Researcher: The target is the 9.5 kDa culture filtrate antigen cfp10A from Pseudomonadota.

Target sequence: MPVILVPSSLRRYTAQQAQVTVEGDTVQSVLDSLVDDLPEMRGHLFTANRLRPFVMVFKNGQDIRLLDGLETPVESRDEIRILASIAGG

Starting minibinder: GGVYEIVEGYRRIASEAKTEEAVRQAIRVLESYLSEMAEEIKENPGNEDIKEIYREAFKIKKEAEEKLAKFQ

This is the structural model for those sequences.
Amino acid sequence: MPVILVPSSLRRYTAQQAQVTVEGDTVQSVLDSLVDDLPEMRGHLFTANRLRPFVMVFKNGQDIRLLDGLETPVESRDEIRILASIAGG
Amino acid sequence: GGVYEIVEGYRRIASEAKTEEAVRQAIRVLESYLSEMAEEIKENPGNEDIKEIYREAFKIKKEAEEKLAKFQ
Repeated sequence: MPVILVPSSLRRYTAQQAQVTVEGDTVQSVLDSLVDDLPEMRGHLFTANRLRPFVMVFKNGQDIRLLDGLETPVESRDEIRILASIAGG
Repeated sequence: GGVYEIVEGYRRIASEAKTEEAVRQAIRVLESYLSEMAEEIKENPGNEDIKEIYREAFKIKKEAEEKLAKFQ
């Protein structure tokens, strides 16, 4: 299962864990599994089924917009980093 | 919190682009973030964090555009 690095602003939903693991073989399915396990995170990551504009997702250090976006393939050894700001909104 | 993390994310996209093609892609990605943030700013005009993120992303994009010009 790939490792998800949770941004500090959202760790209140992961019991202060900086890392979680979920199943998925694309960035989309990884993020779906994450928010299915932790439903309170959904509104912080998505609007209208799109990532919010101040949410960034990296696979192994590369922004997925430089790859295939949400369809980017994910393997069990991959590291998915989420960056997000929720201050002010 | 998270403004710093997001701005560092944009800076990483731009700084790691080493070829003309990579710099063009980085600019396109930064433009996509800026466009989405502009819409969010219209909907939430009191959100100062998004405005700061926008300003920093714009500066980073301008630096990348200057970098692109040097590949001529």

Modeller: Every structure and outcome here comes from computation, with nothing measured in an assay.

Researcher: What does I13Q/A26S do to the binder?

Modeller: It is strongly disfavored by the calculation, so the starting design remains the parent sequence. Binder Ile13, in helix 1, rests against target Asp63 and Leu66, while binder Ala26, in helix 2, just grazes that leucine. The mutant cannot be placed reliably on the target. Both replacements are more polar and may make poor neighbors for a leucine, but their effects cannot be separated.

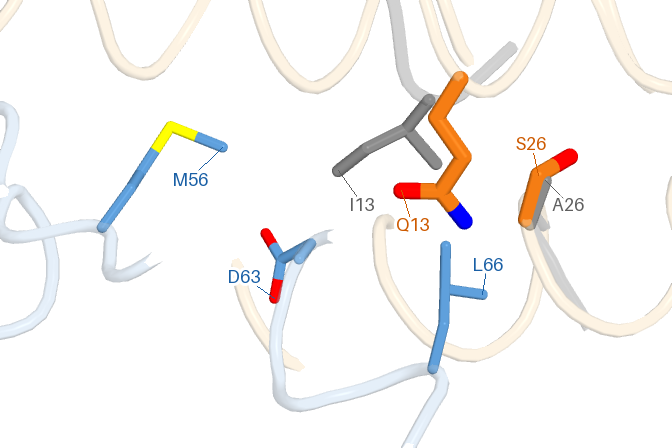
I13Q/A26S is overlaid on the parent's pose, with old side chains gray, new ones orange and target Met56, Asp63 and Leu66 blue. The close-ups each come from a single predicted structure, whose polar contacts are dashed; only those that persist from model to model count as bonds in the text.

Researcher: How about E36Q/E40F, both in helix 2?

Modeller: The calculation heavily disfavors this pair. Binder Glu36 forms a salt bridge with target Arg65; glutamine stays against target Pro53 but offers the arginine only an uncharged hydrogen bond partner. Binder position 40 meets target Phe54 as either glutamate or phenylalanine. Losing the charge pair is a plausible cause, though the new ring could also contribute.

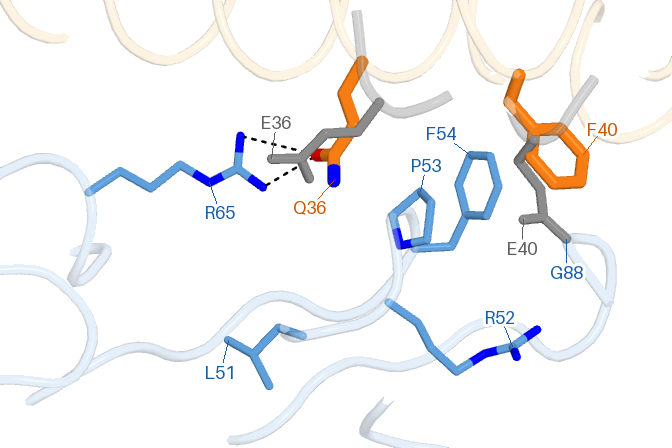
E36Q/E40F is shown with target residues including Pro53, Phe54 and Arg65.

Researcher: And M37Y, in the same helix?

Modeller: It is disfavored. Binder Met37 only skims target Pro53, whereas tyrosine lies against target Phe54. Elsewhere, binder Glu5 gains a hydrogen bond to the backbone of target Ser8, and binder Ile13 reaches target Phe58. However, binder Glu36 leaves target Pro53, and binder Arg12 comes close to the similarly charged target Arg81. Those costs may outweigh the added contacts.

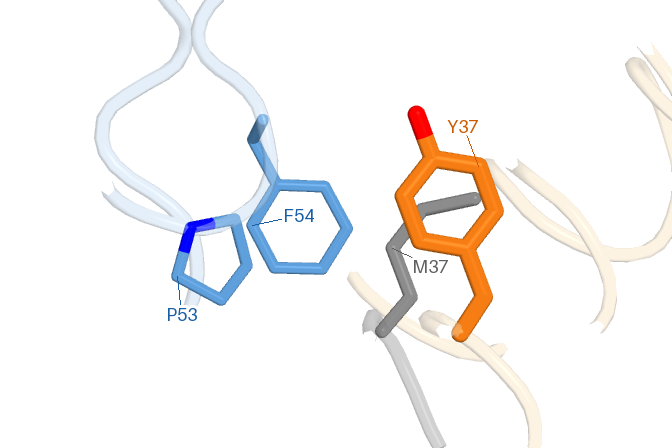
M37Y appears beside target Pro53 and Phe54.

Researcher: What happens with E5V in helix 1?

Modeller: The calculation disfavors it. Binder Glu5 lightly brushes target Pro7, Ser8, Leu83 and Ala84, and valine settles more firmly against the leucine. Meanwhile, binder Glu36 and Glu40 lose their packing against target Pro53 and Phe54, respectively. A local hydrophobic gain may come at the expense of the neighboring helix.

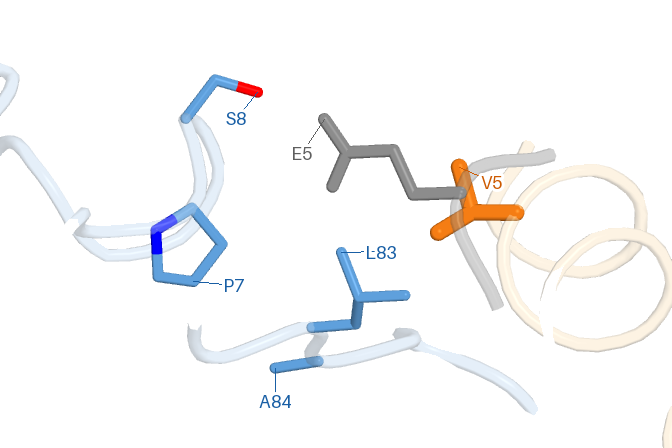
E5V is shown near target Pro7, Ser8, Leu83 and Ala84.

Researcher: How does I6V/G9V fare, also in helix 1?

Modeller: This mutant is strongly disfavored. Binder Ile6 nestles among target Met56, Leu83 and Ala84, and binder Gly9 sits just within reach of target Met56, Phe58 and Leu83. No dependable arrangement emerges for the mutant. Shortening one side chain could leave a gap, while adding the other could crowd the surface, and either might be responsible.

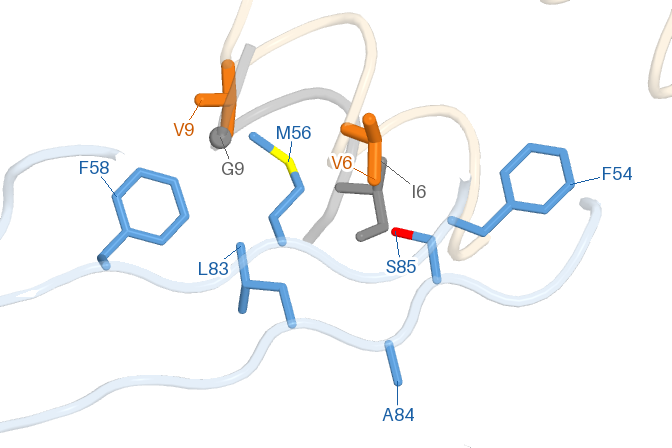
I6V/G9V is drawn with target residues including Met56, Phe58, Leu83 and Ala84.

Researcher: What about I6H alone?

Modeller: It is disfavored by a wide margin, and its placement on the target is uncertain. This single mutation shows that binder position 6 is sensitive. A flat, polar imidazole probably cannot replace isoleucine's branched hydrocarbon against the nonpolar patch of target Met56, Leu83 and Ala84.

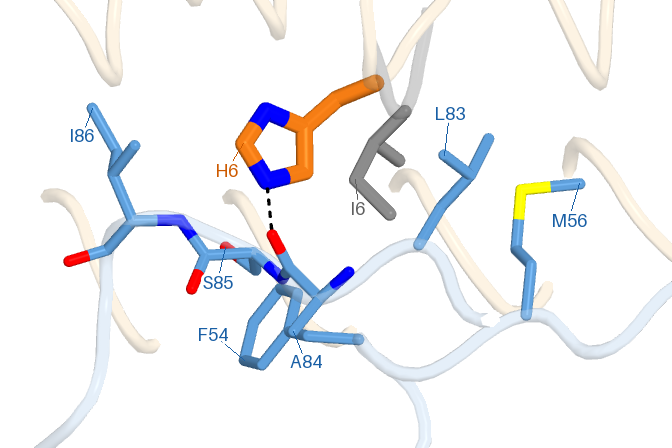
I6H appears with target residues including Met56, Leu83 and Ala84.

Researcher: Further along helix 1, what does R12A do?

Modeller: The calculation is essentially indifferent, and the parent sequence stays. Binder Arg12 has only glancing contact with target Phe58 and Gly61, and alanine has no persistent contact at all. The long, charged side chain seems to contribute little in this background.

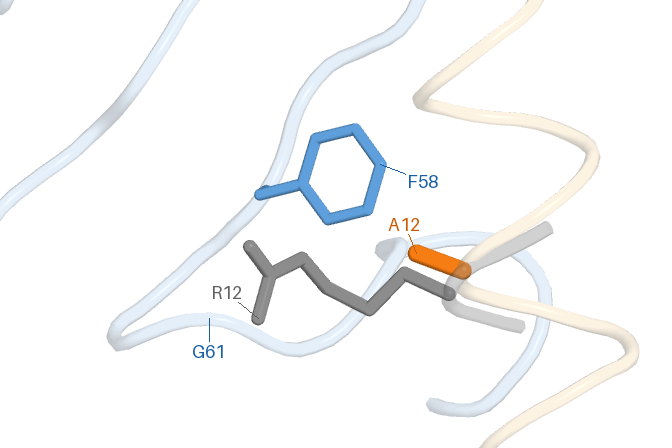
R12A is shown beside target Phe58 and Gly61.

Researcher: What about the loop mutations G2A/N47D?

Modeller: Together they are disfavored. Binder Gly2 skims target Ala84 and Ser85, and alanine makes fuller contact with the serine. Binder position 47 remains at the fringe of target Ala87 and Gly88, while binder Met37 gains contact with target Phe54. These contacts do not explain the decline.

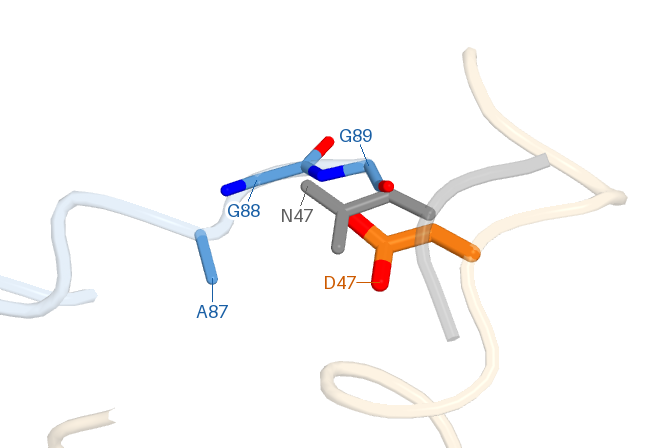
N47D is drawn near target Ala87, Gly88 and Gly89.

Researcher: And D49V in helix 3?

Modeller: It comes out about even and is not kept. Binder Asp49 leans on target Ala87, whereas valine only brushes target Ser85. The aspartate's contact therefore looks dispensable, and a nonpolar replacement brings no evident advantage.

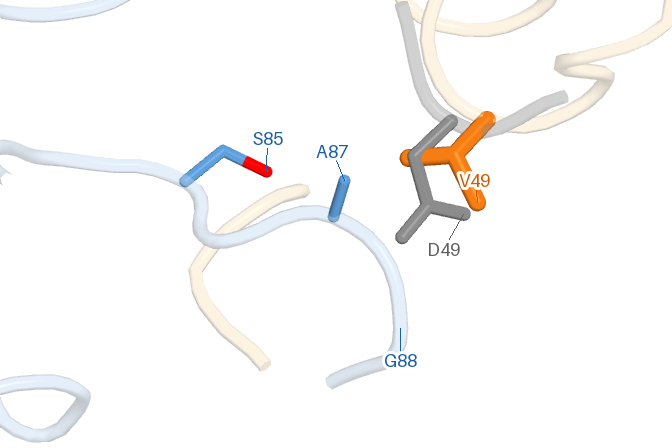
D49V appears with target Ser85, Ala87 and Gly88.

Researcher: Back in the loop, how does N47E compare?

Modeller: It is neither favored nor disfavored, so the parent sequence is unchanged. Like asparagine, glutamate scarcely reaches target Ala87 and Gly88. The backbone of binder Gly1 gains hydrogen bonds to target Ser85 and the backbone of target Ile86, but without a net benefit.

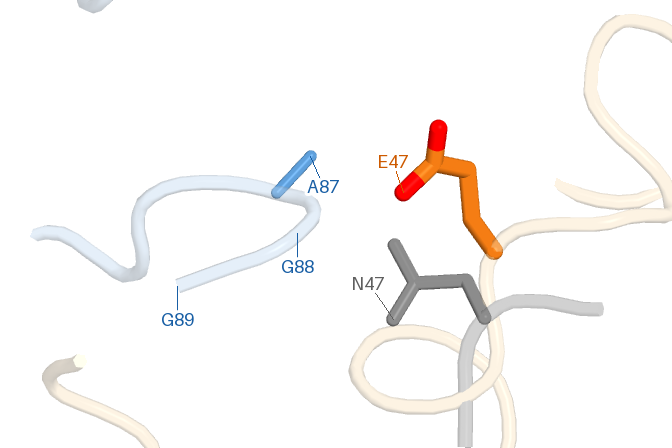
N47E is shown alongside target Ala87, Gly88 and Gly89.

Researcher: What comes of Y10H/M37Y, spanning helices 1 and 2?

Modeller: The calculation strongly favors it, and it becomes the parent sequence. Binder His10 keeps the contact tyrosine has with target Met56. Binder Tyr37 covers target Pro53 and Phe54, where methionine only grazes the proline; an aromatic face suits those rings. Binder Arg12 also settles against target Phe58, although binder Tyr33 loses its hydrogen bond to target Arg65 and binder Glu36 leaves target Pro53.

Since M37Y alone is disfavored, the outcome depends on His10. Perhaps its smaller ring lets Tyr37 seat better, but without Y10H alone, cooperation cannot be distinguished from an independent benefit of histidine.

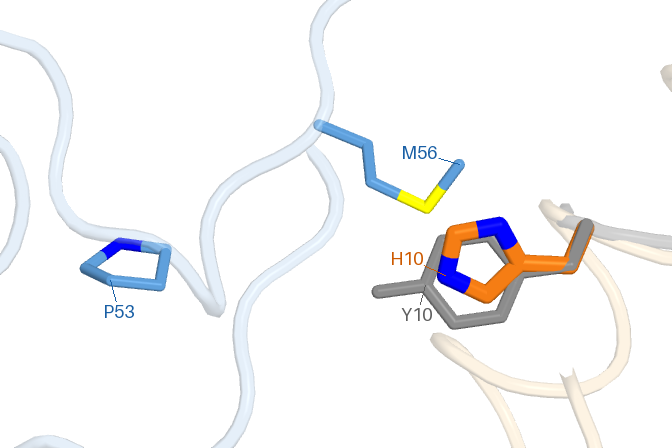
Y10H is drawn with target Pro53 and Met56.

Researcher: On that parent sequence, what does I50M do in helix 3?

Modeller: It is favored and carried forward alongside Y10H/M37Y. Binder Ile50 contacts target Phe54, and methionine keeps that contact while extending to target Ala87. Binder Ile13 also picks up target Phe58. The longer, unbranched side chain probably follows this nonpolar surface more easily.

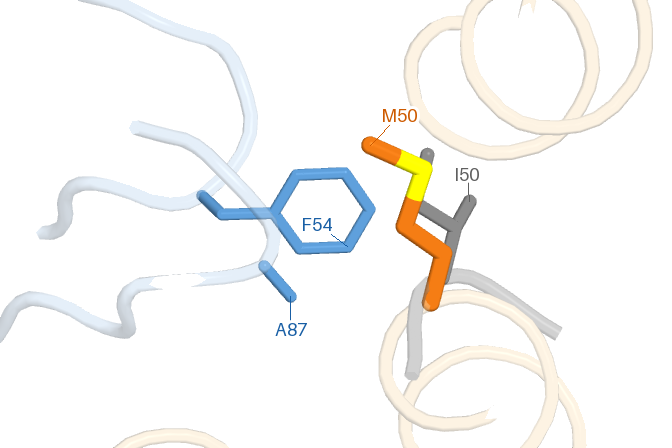
I50M appears beside target Phe54 and Ala87.

Researcher: How about H10I/E36D?

Modeller: The pair is disfavored. Binder position 10 still meets target Met56, and binder Asp36 preserves the salt bridge with target Arg65. The backbone of binder Ser32 gains a hydrogen bond to that arginine, but binder Ile13 loses target Phe58. The shorter acid or the branched isoleucine might shift how the helices sit, even with their own partners retained.

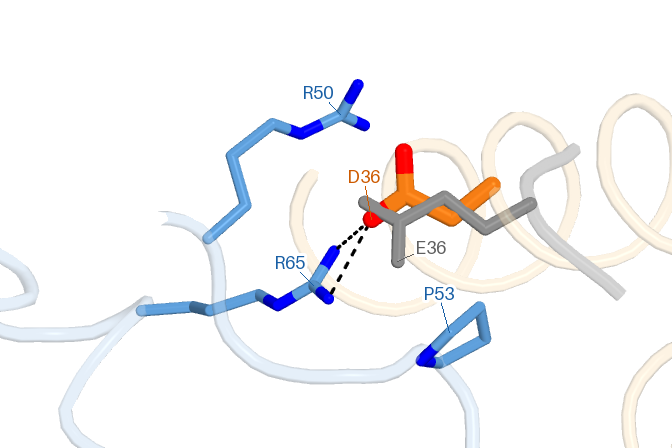
E36D is shown with target Arg50, Pro53 and Arg65.

Researcher: What is the result for G9A/Y37M?

Modeller: It is heavily disfavored. The new methyl group of binder Ala9 presses against target Met56 and Phe58, while binder Met37 gives up the tyrosine's hold on target Pro53 and Phe54. Binder Ile6 separates from target Met56, and the hydrogen bonds from binder Gly1 to target Ile86 and binder Glu5 to target Ser8 disappear. Alanine may wedge helix 1 away, but removing the aromatic ring could matter as much.

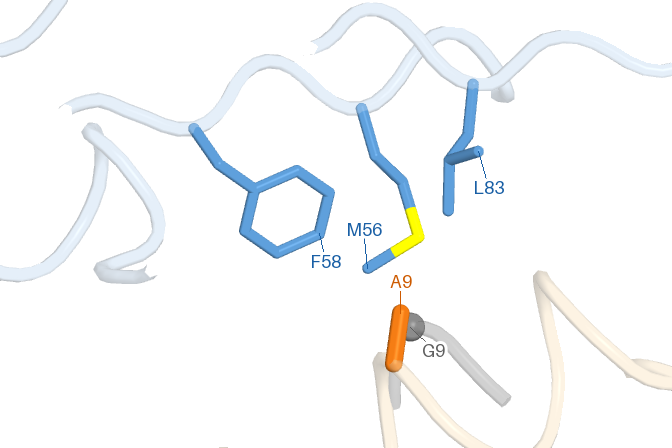
G9A is drawn against target Met56, Phe58 and Leu83.

Researcher: And Q25K in helix 2?

Modeller: The calculation shows no real preference, so it is not adopted. Binder Gln25 only skirts target Leu66, while lysine lies along that residue and hydrogen bonds to its backbone. Binder Ile6 loses contact with target Ser85, which may offset the gain.

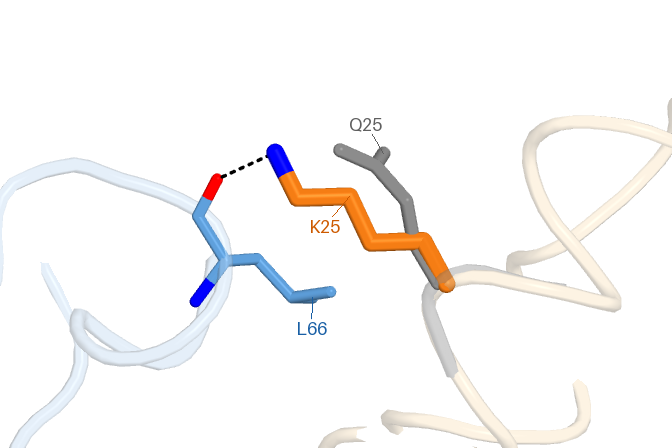
Q25K appears next to target Leu66.

Researcher: What does G1S/I6Q do?

Modeller: This mutant is strongly disfavored. The backbone of binder Gly1 hydrogen bonds to target Ser85 and Ile86, whereas serine here has no lasting contact. Binder Gln6 still touches target Met56 and hydrogen bonds to the backbone of target Phe54, but abandons isoleucine's packing against target Leu83, Ala84 and Ser85. Binder Ile13 also loses target Phe58. The new polar bond seems poor compensation for these losses.

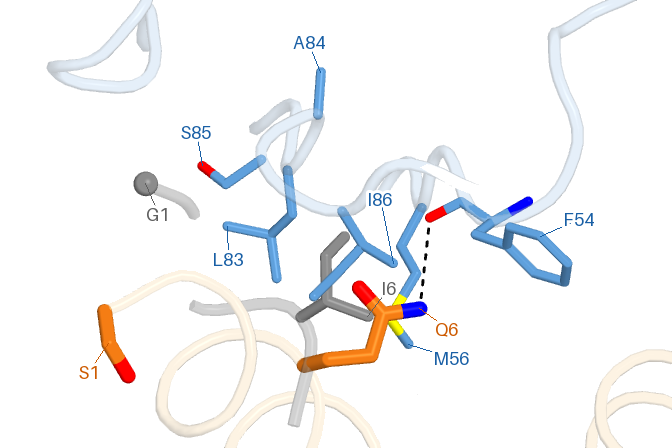
G1S/I6Q is shown with target Phe54, Met56 and Leu83 through Ile86.

Researcher: What about G1S by itself?

Modeller: It is effectively neutral, and the parent sequence keeps glycine. Binder Ser1 retains the hydrogen bonds to target Ser85 and Ile86, which makes sense because they use the binder's backbone. That points to I6Q as the main liability in the double mutant, consistent with the poor showing of polar histidine at the same position.

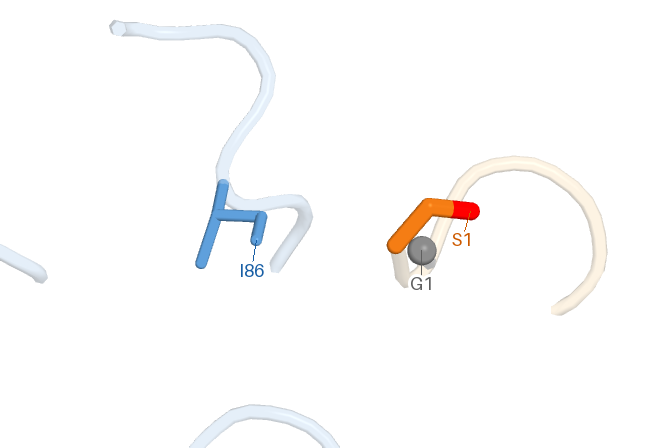
G1S is drawn beside target Ile86.

Researcher: How does E36A fare?

Modeller: The calculation disfavors it sharply, and no trustworthy placement emerges. Alanine cannot form the salt bridge that binder Glu36 makes with target Arg65, suggesting that this charge pair anchors helix 2. That fits the large decline of the mutant containing E36Q and the lesser decline of the one containing E36D, though each carries another mutation.

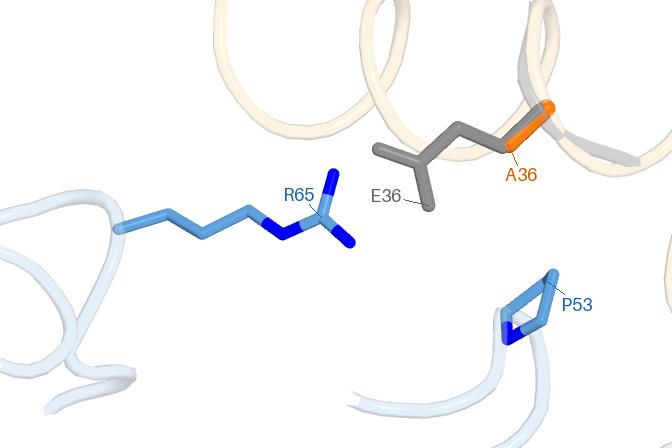
E36A is overlaid on the parent's pose near target Pro53 and Arg65.

Researcher: And M50W?

Modeller: It is about level with the parent sequence, so methionine stays. Binder Trp50 keeps target Phe54 but trades contact with target Ala87 for hydrogen bonding to target Ser85, including its backbone. Binder Glu36 and Ile41 gain target Pro53 and Phe54, respectively. In exchange, binder Gly1 loses its bond to target Ile86, binder Ile6 leaves target Ser85, and binder Ile13 leaves target Phe58. Gains on one side of the interface appear to cancel losses on the other.

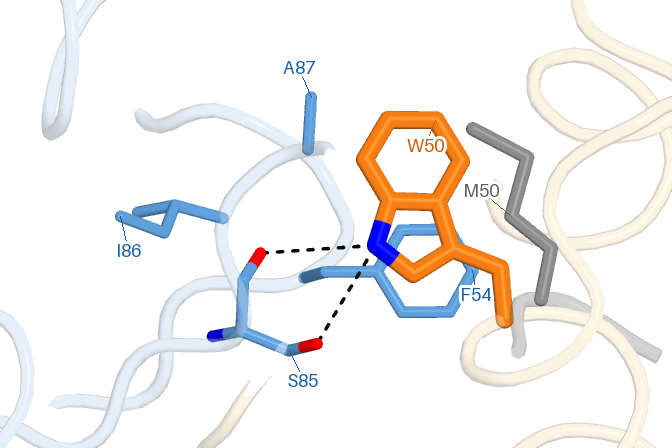
M50W appears with target Phe54, Ser85, Ile86 and Ala87.

Researcher: Which design is best overall?

Modeller: The one carrying Y10H/M37Y/I50M, which is strongly favored over the start and has a confidently predicted interface.

Its sequence is: GGVYEIVEGHRRIASEAKTEEAVRQAIRVLESYLSEYAEEIKENPGNEDMKEIYREAFKIKKEAEEKLAKFQ

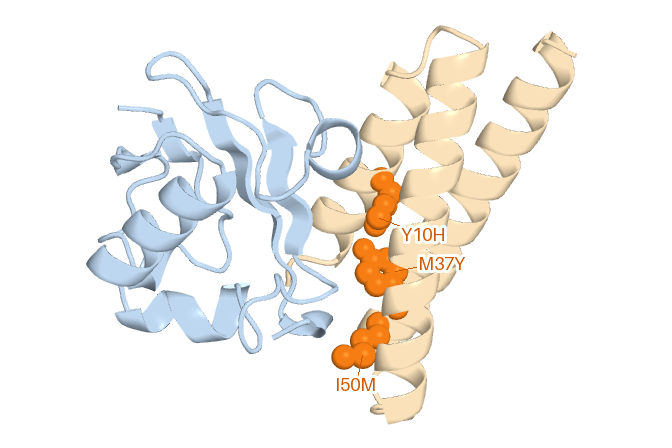
The whole final complex shows the target in pale blue and the binder in pale orange, with the Y10H/M37Y/I50M side chains as orange spheres.

Researcher: What does this target want from a binder?

Modeller: The predictions favor nonpolar coverage around target Met56 and Phe54, together with an acid facing target Arg65. The clearest preferences on the binder are isoleucine at position 6, against target Met56, Leu83 and Ala84, and glutamate at position 36 for the salt bridge. They also favor binder His10 and Tyr37 as a pair, with the tyrosine over target Pro53 and Phe54, and a long or large hydrophobic residue at binder position 50, where methionine and tryptophan fare similarly.

Binder Ile13, Val29, Ser32 and Tyr33 extend the modelled interface across target Phe58, Asp63, Arg65 and Leu66, although no mutant isolates their contributions. Binder positions 1, 12, 25, 47 and 49 each tolerate a single mutation without benefit.

The predictions argue against a polar residue at binder position 6, removing the charge at 36, valine at 5, or introducing Tyr37 while keeping Tyr10. More tentatively, they favor leaving binder Gly9 alone, since both double mutants that enlarge it fare much worse. An added contact is worth judging by what it costs across the rest of the interface.